# Shaping a nanobody against a DUF427 domain protein

The starting design is a 125-residue nanobody, the single variable domain of a heavy-chain antibody, and the modelling cannot place it on its target with any certainty. That target is a DUF427 domain-containing protein from an unclassified Novosphingobium. Every structure and outcome here is a computational prediction, and none comes from an assay.

Target sequence: MRSSGFLTRPEYRIDLVPLPVVVQARTPSRLIAATRHALRLDEQNHEPVVYFPSASVDLTALVPMPGRTTHCPYKGDARYWALSEAPDVPVAWSYPQVYPEVAGIAGMIAFYAERIAVSL

Starting nanobody: QVQLQESGGGLVQAGGSLRLSCAASGRTEYLGAMGWFRQAPGKEREFVAAIRLYTGKTKYVDSVKGRFTISRDNSKNTVYLEMNSLKPEDTAVYYCGAMGLLVKNVGSVESVAYWGQGTQVTVSS

Modelled complex:
């Protein structure tokens, strides 16, 4: 993995907060994920992001986007997913391997709120 | 649940100023934005201003830009609306609205999950 941004900025704030309520991710026609074990990721100067355990996600609704990857110096390398019916538009991402400071989101799946309705 | 308590409304002459406050209590950790909406008699409730609680990014309706300022104090779970250069057409009941963690459009009435009771603002000429 590339060097962690936390090595040069150990004060950079990312907090993982358990959400002990039912959290859902939906399209108008389909429930994509539901869990009581989501995490809210609070990153300094960013809007919060909700991460779902991969086991809670209906992977039959999603297809991987193998040519799409990005790097976050504080989380690692992201992989992306699209809806099966719209395979060119990313709707979700995951960090399969993460830095120790964010270990709790490893392999978890987050959704773009403008494309997938996430509700608590 | 979330409860919203508005304060600061009243009667003021045109050109004057008022400051509205909205304090949130309850399960506020699930909120992502708060804002102000207003309703004049016989009209639909309309967006005025909103602030995203995590980043402080703001949005305003065009008619109040330059005159109104929304701000937040997260340590008190409170947002404020400073209203300057008030006009008679600003007369309305002002409602605080709170929006969910992942709200997309902070300027939409449909985005509001919790409403306050409203506070009257009257601007006389």
């Amino acid at each position: 993995m590339r060097s962690s941004g936390f090595l040069t900025r150990p004060e950079y704030r990312i907090d993982l907060v358990p959400l002990p309520v039912v959290v859902q991710a939906r399209t108008p026609s389909r429930l994509i994920a539901a869990t009581r074990h989501a995490l809210r990721l609070d990153e300094q100067n960013h809007e919060p992001v909700v991460y779902f355990p991969s086991a809670s996600v209906d992977l039959t609704a999603l297809v991987p986007m193998p040519g799409r990857t990005t790097h976050c110096p504080y989380k690692g390398d992201a992989r992306y997913w699209a809806l099966s019916e719209a395979p060119d538009v990313p709707v979700a991402w995951s960090y399969p391997q993460v830095y120790p400071e964010v270990a709790g989101i490893a392999g978890m799946i987050a959704f773009y709120a403008e494309r997938i309705a996430v509700s608590l | 649940q979330v409860q919203l308590q508005e304060s600061g409304g009243g009667l003021v002459q045109a050109g004057g100023s008022l400051r509205l406050s909205c304090a949130a209590s309850g399960r506020t950790e699930y909120l992502g934005a708060m804002g102000w909406f207003r309703q004049a008699p016989g009209k639909e409730r309309e967006f005025v201003a909103a602030i995203r609680l995590y980043t402080g990014k703001t949005k305003y309706v065009d008619s109040v830009k330059g005159r109104f300022t929304i701000s937040r104090d997260n340590s008190k779970n409170t947002v404020y609306l400073e209203m300057n250069s008030l006009k008679p057409e600003d007369t309305a009941v002002y409602y605080c609205g709170a929006m969910g963690l992942l709200v997309k459009n902070v300027g939409s009435v449909e985005s509001v999950a919790y409403w306050g009771q409203g506070t009257q603002v009257t601007v006389s000429s």

Residues are numbered sequentially along each chain, without an antibody numbering scheme. Each mutant is compared with the parent sequence, meaning the best design up to that point.

## 1. E29V

Is the E29V mutant predicted to be the better binder? No, it is predicted to be worse. The swap replaces an acidic side chain in the binder's CDR1 with a small, branched hydrocarbon. Neither version docks reliably, so there are no contacts to explain the decline. The starting design remains the parent sequence.

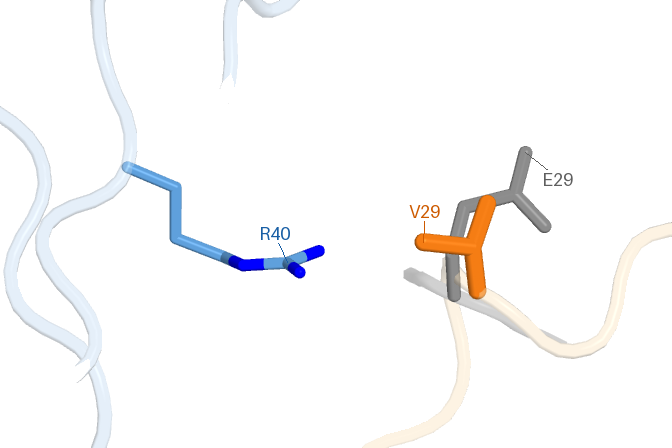
E29V is shown near target R40, with the old side chain in gray, the new one in orange and the target in blue. Each close-up shows one of several predicted models, with close polar atoms joined by dashes; the text counts only contacts that most of the models share.

## 2. L102M

Is L102M expected to improve on the parent sequence? No, the two come out roughly equal. Methionine is more flexible than leucine but keeps this CDR3 position hydrophobic. The binder's placement stays uncertain, and leucine is retained.

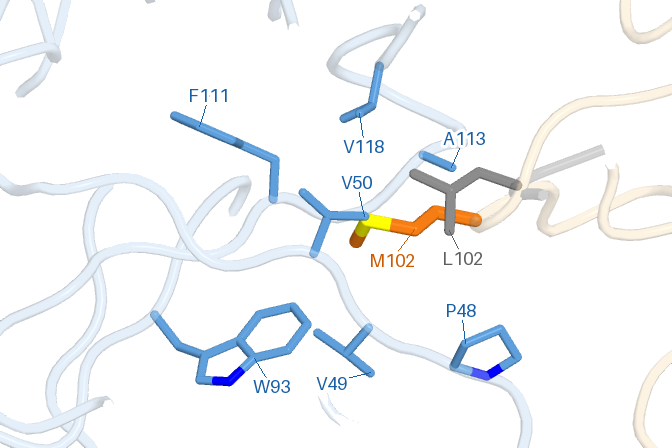
L102M is shown with target P48, V49, V50, W93, F111, A113 and V118.

## 3. L102Q

How would L102Q change the interaction with the target? It is predicted to strengthen it. The binder now settles into a credible pose, with Q102 lying against target V49, V50 and V118 and hydrogen bonding to the backbone of target V50 and F111.

Even among hydrophobic side chains, a strand can offer polar backbone groups. Glutamine's amide can both donate and accept hydrogen bonds, which probably fixes the loop in a way leucine and methionine cannot. This mutant becomes the parent sequence.

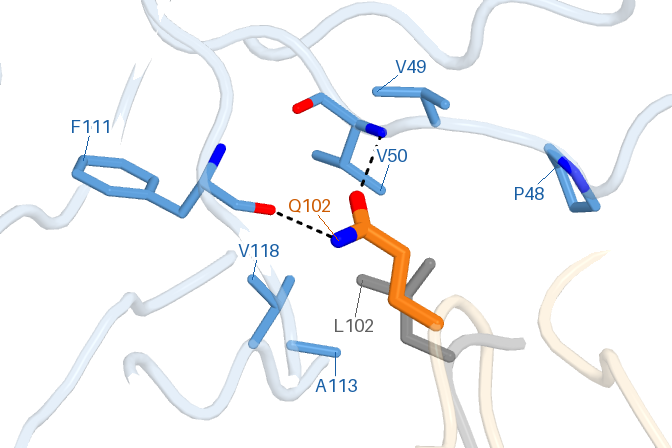
L102Q is shown with target P48, V49, V50, F111, A113 and V118.

## 4. L101A

After L101A, does the binder hold the target more or less tightly? Much less tightly, the prediction suggests. In the parent sequence, L101 of CDR3 rests against target R40, V50 and L120. Alanine keeps only a methyl group, probably too little to fill that space, and the pose becomes uncertain. Leucine stays.

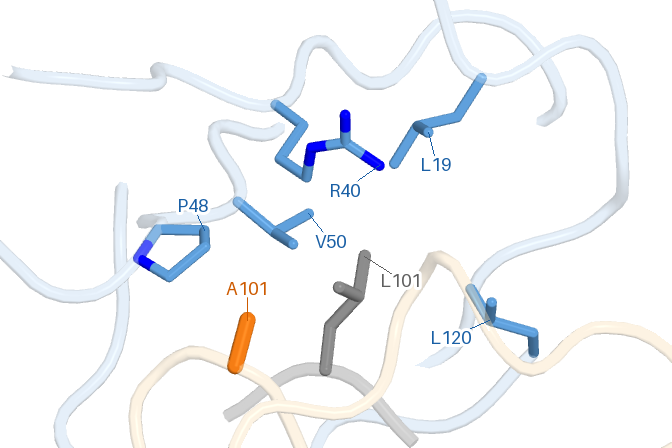
L101A is shown with target L19, R40, P48, V50 and L120.

## 5. L101S

Is L101S predicted to give the better binder? No, a far worse one. Serine is short and polar, whereas the leucine it replaces meets the hydrocarbon side chains of target V50 and L120. The model again loses track of where the binder sits, suggesting that a hydroxyl cannot make up for the missing bulk. The swap is dropped.

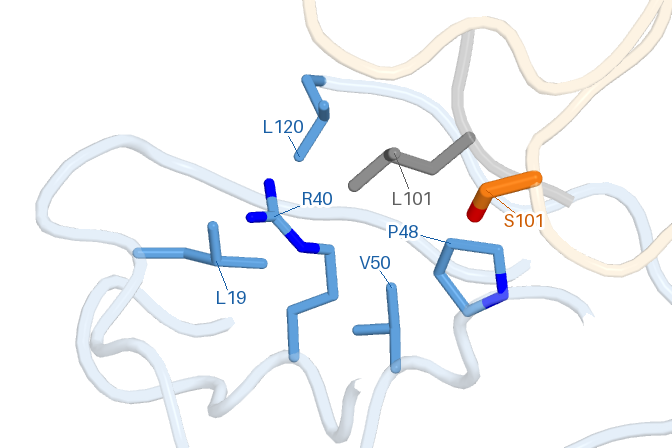
L101S is shown with target L19, R40, P48, V50 and L120.

## 6. T55Y

Does T55Y improve on the parent sequence? No, it is a large step backward in the prediction. Binder T55, in CDR2, nestles against the target loop at H46 and E47 and hydrogen bonds to E47. Tyrosine also has a hydroxyl, but carries it at the end of a large ring, which may not fit here. No dependable pose remains, and threonine is kept.

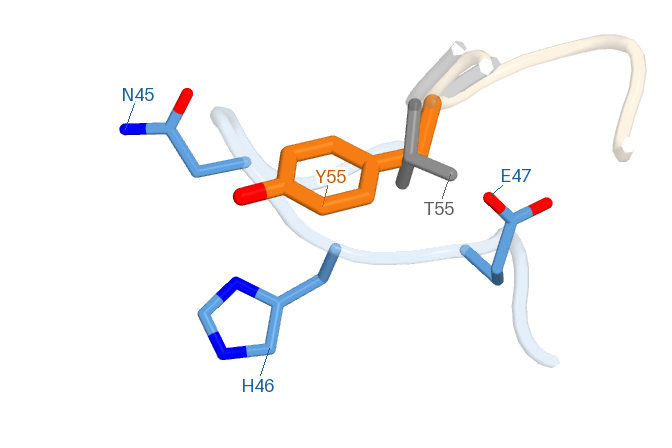
T55Y is shown with target N45, H46 and E47.

## 7. T55A

What would T55A do to the interaction? It is predicted to weaken it greatly. Alanine is unlikely to crowd anything, but it has no hydroxyl to offer target E47 and less surface to lay against target H46. The docking becomes unreliable, so avoiding bulk is apparently not enough. The parent sequence stands.

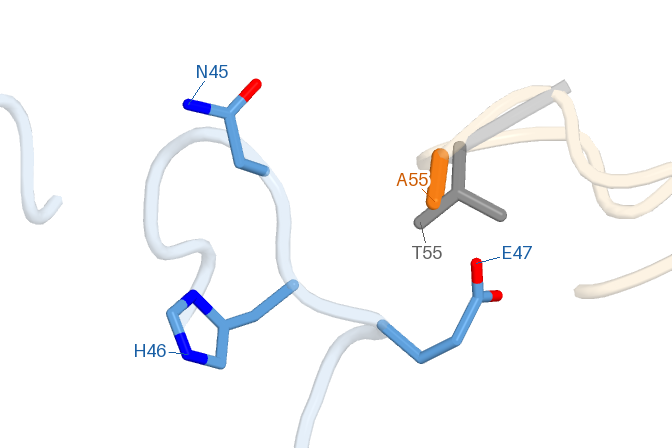
T55A is shown with target N45, H46 and E47.

## 8. Y54N

With Y54N, is binding expected to be tighter or looser? Tighter, it seems. The CDR2 tyrosine touches target R40 and P48 and hydrogen bonds to R40. Asparagine keeps the P48 contact and hydrogen bonds to both R40 and D42 of the target.

Elsewhere, the backbone of binder L31 gains a hydrogen bond to target R40 and binder L101 reaches target L19, while binder R52 loses its salt bridge to target E47. Removing the ring may let the loops seat better against this polar patch. The parent sequence now carries Y54N/L102Q.

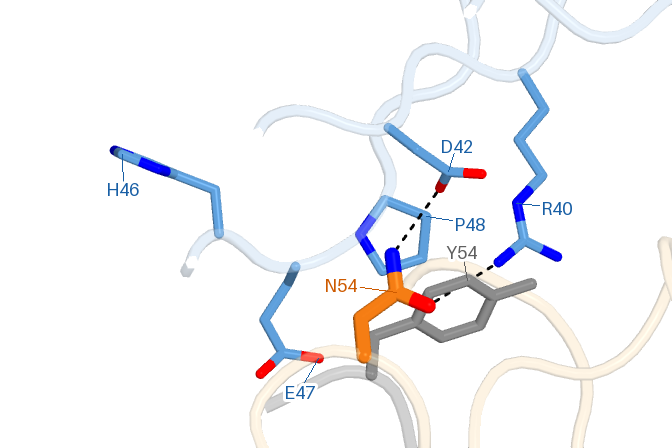
Y54N is shown with target R40, D42, H46, E47 and P48.

## 9. E29V

On this parent sequence, is E29V predicted to be the better binder? No, it is predicted to be worse. Binder E29 hydrogen bonds to target R40 through its backbone. Valine preserves that bond and adds contact with target V17 and L19, but the backbone of binder L31 loses its own bond to R40. That loss may outweigh the added hydrophobic contact. Glutamate stays.

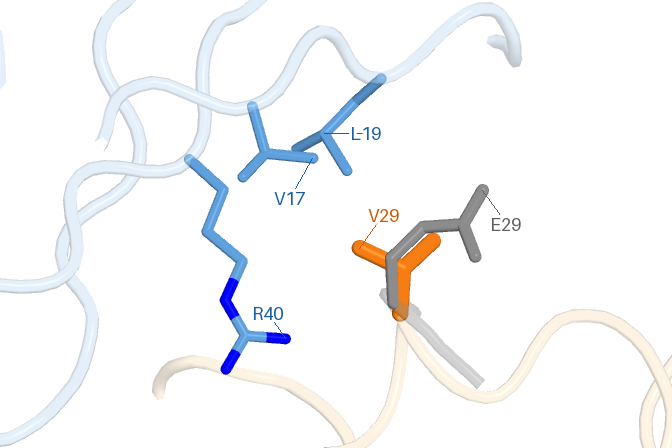
E29V is shown with target V17, L19 and R40.

## 10. Q102M

Is Q102M an improvement in the prediction? No, it is a major setback. Methionine is close to glutamine in length and could in principle cover target V49, V50 and V118, but it has no amide to pair with the backbone of target V50 and F111. The pose is no longer trustworthy, which supports the inference that those hydrogen bonds anchor CDR3. Glutamine is retained.

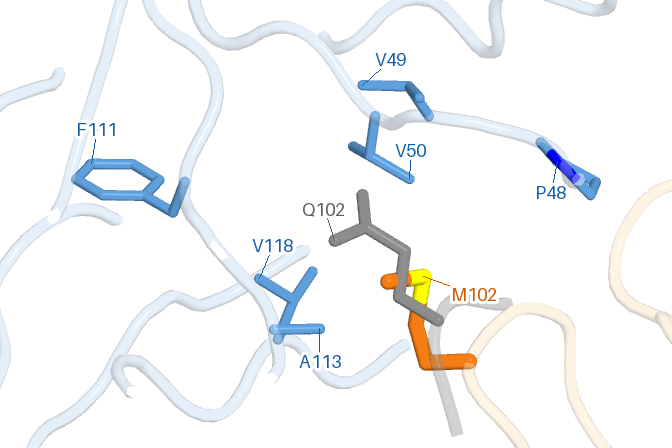
Q102M is shown with target P48, V49, V50, F111, A113 and V118.

## 11. Y30F

How would Y30F affect the interaction? It is expected to weaken it sharply. Binder Y30, in CDR1, lies on a hydrophobic patch formed by target L19, V21 and L120. Phenylalanine removes only the hydroxyl, yet the binder can no longer be placed with confidence. The tyrosine shows no hydrogen bond to the target, so the contacts do not explain this result. The swap is set aside.

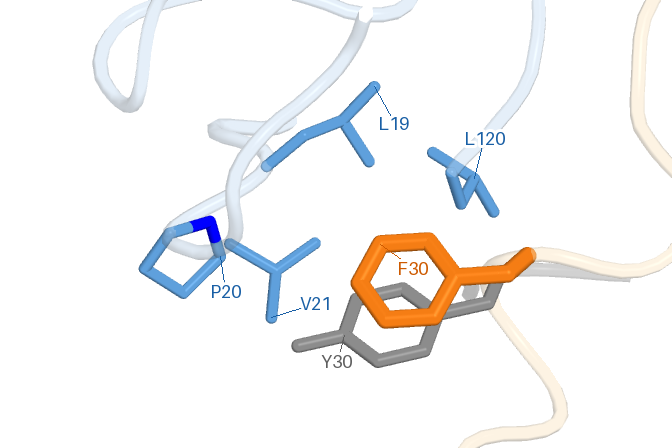
Y30F is shown with target L19, P20, V21 and L120.

## 12. L101F

After L101F, is the modelled grip stronger or weaker? Much weaker. Binder L101 is by now surrounded by target L19, R40, P48, V50 and L120. Phenylalanine is hydrophobic too, but larger and flatter, and it yields no settled pose. Taken with the alanine and serine mutants, this suggests a site that selects for leucine's size and shape. Leucine stays.

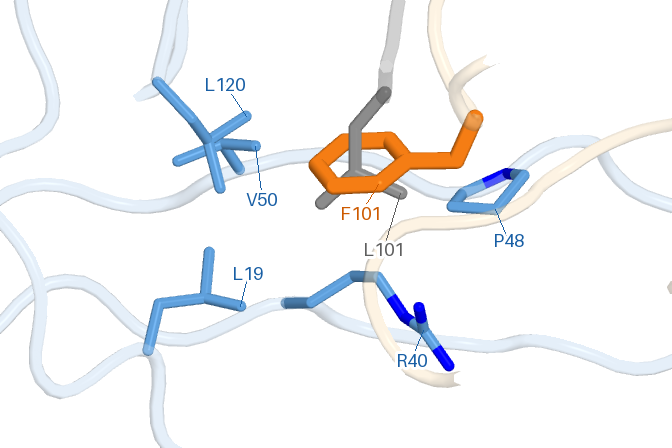
L101F is shown with target L19, R40, P48, V50 and L120.

## 13. N54K

Is the N54K mutant predicted to bind better? No, it is predicted to be comparable. Lysine gives up asparagine's hydrogen bonds to target R40 and D42. It lies along target D42 and P48 and bonds instead to the backbone of target E43 and H46. This patch seems to offer alternative partners to a polar side chain without a ring. With no clear gain, asparagine remains.

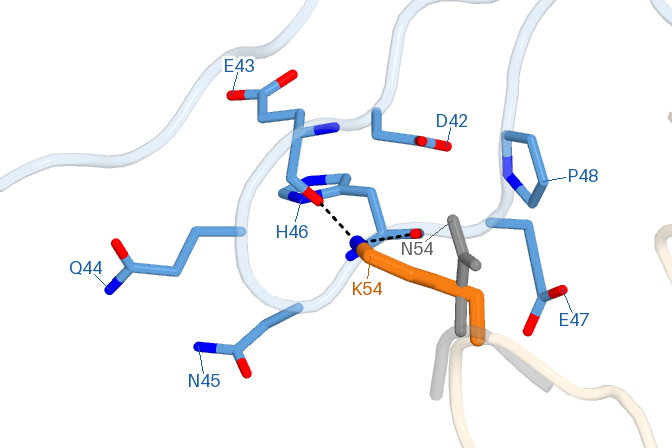
N54K is shown with target D42, E43, Q44, N45, H46, E47 and P48.

## 14. R52G

Is R52G expected to advance on the parent sequence? No, they are about level. Binder R52, in CDR2, leans on target E47 but no longer forms a salt bridge with it. Glycine only grazes E47, while binder N54 comes into contact with that residue. The arginine therefore seems to add little that a neighbor cannot replace. The parent sequence is unchanged.

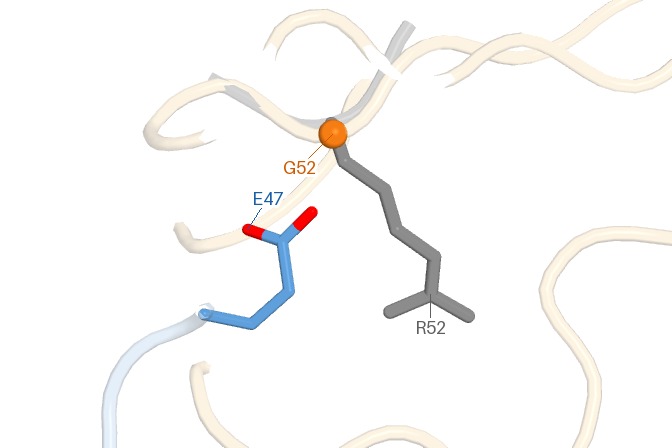
R52G is shown with target E47.

## 15. T55S

How would T55S alter the interaction? It is predicted to weaken it severely. Serine keeps a hydroxyl that could bond to target E47 and lacks only threonine's methyl group, yet the pose becomes doubtful. Together with the tyrosine and alanine mutants, this suggests that threonine's compact, branched shape matters, perhaps by fitting against target H46 and E47 while orienting the hydroxyl. Threonine stays.

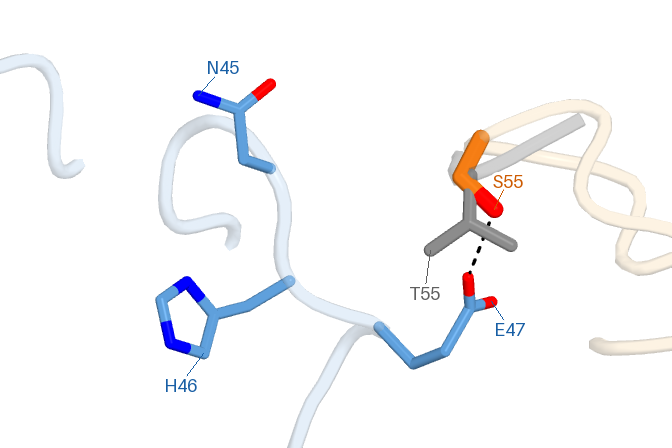
T55S is shown with target N45, H46 and E47.

## 16. R27Q

Following R27Q, does the binder hold on more or less firmly? Far less firmly, according to the model. The swap removes a positive charge from CDR1, and no reliable placement is found. Binder R27 only brushes target P20, so its contacts do not account for so large an effect. Arginine is kept.

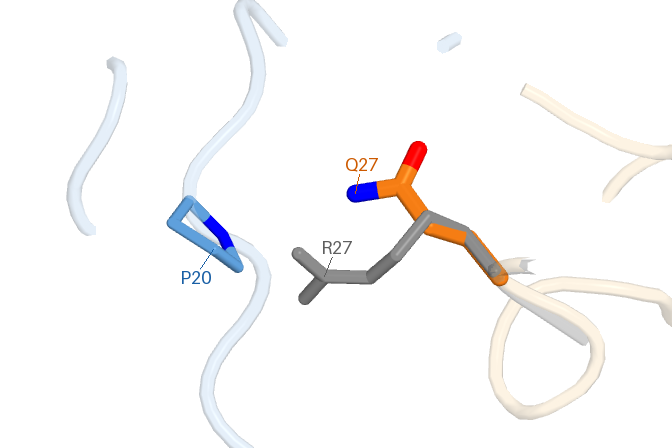
R27Q is shown near target P20, with the mutant laid onto the parent sequence's pose.

## 17. Y30L

Is Y30L predicted to be the better binder? Yes, it is. Leucine keeps the tyrosine's contacts with target V21 and L120 and gives up the one with target L19. A smaller aliphatic side chain may fit this patch more comfortably than a ring. The hydroxyl is evidently dispensable, which leaves the phenylalanine result unexplained. The parent sequence now carries Y30L/Y54N/L102Q.

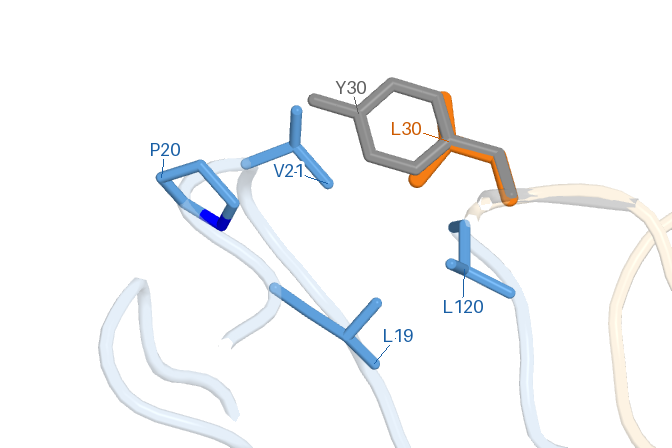
Y30L is shown with target L19, P20, V21 and L120.

## 18. E29V

With leucine at binder position 30, does E29V improve on the parent sequence? No, the prediction is roughly equal. Glutamate and valine both touch target V17 and bond to target R40 through their backbones, and binder R27 gains contact with target P20.

This time the bond from binder L31 is not lost, which may be why valine carries no clear penalty. The effect of a swap can depend on its neighbors. Glutamate is retained.

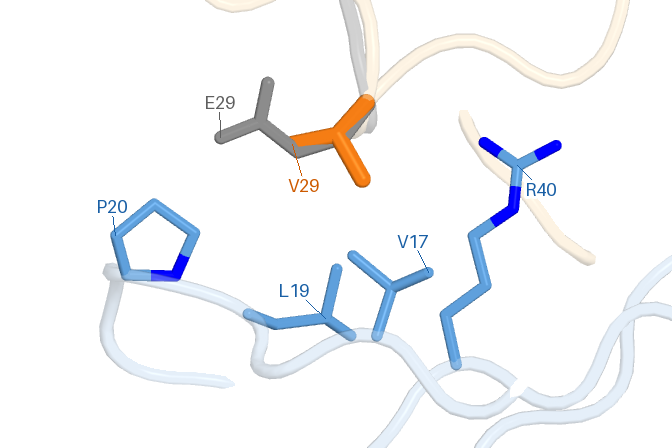
E29V is shown with target V17, L19, P20 and R40.

## What this target wants from a binder

The best design overall is Y30L/Y54N/L102Q. It is predicted to bind far better than the starting design, although confidence in its modelled interface is only moderate.

Final nanobody: QVQLQESGGGLVQAGGSLRLSCAASGRTELLGAMGWFRQAPGKEREFVAAIRLNTGKTKYVDSVKGRFTISRDNSKNTVYLEMNSLKPEDTAVYYCGAMGLQVKNVGSVESVAYWGQGTQVTVSS

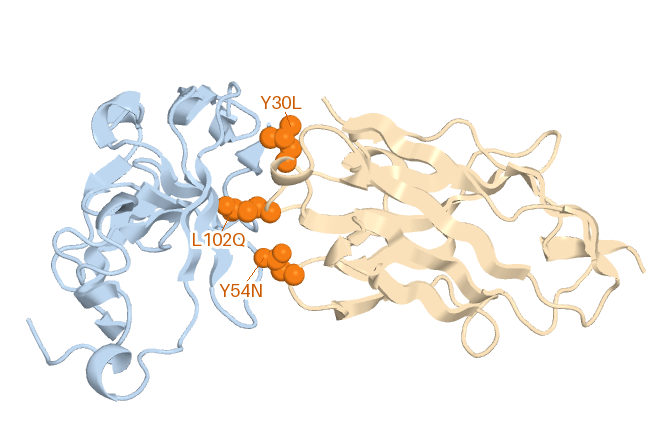
The final complex shows the target in pale blue and the binder in pale orange, with side chains that differ from the start as orange spheres.

In CDR3, the predictions favor leucine at binder position 101, filling the space among target L19, R40, P48, V50 and L120. Beside it they favor glutamine at 102, whose amide can reach the backbone of target V50 and F111. Binder K104 also touches target A113 and E114, but its contribution is untested.

In CDR2, they favor threonine at 55, against target H46 and E47, and a polar, non-aromatic side chain at 54, where asparagine and lysine do about equally well. Position 52 tolerates glycine. In CDR1, they favor leucine at 30, against target V21 and L120, and an arrangement that preserves the backbone hydrogen bonds from binder 29 and 31 to target R40.

The predictions argue against shrinking or enlarging binder L101 or T55, putting leucine or methionine at 102, using phenylalanine at 30, and exchanging R27 for glutamine. Valine at 29 is neutral at best. Overall, they favor closely fitting aliphatic side chains on the target's hydrophobic patches, with well-placed hydrogen bonds to its backbone and charged residues.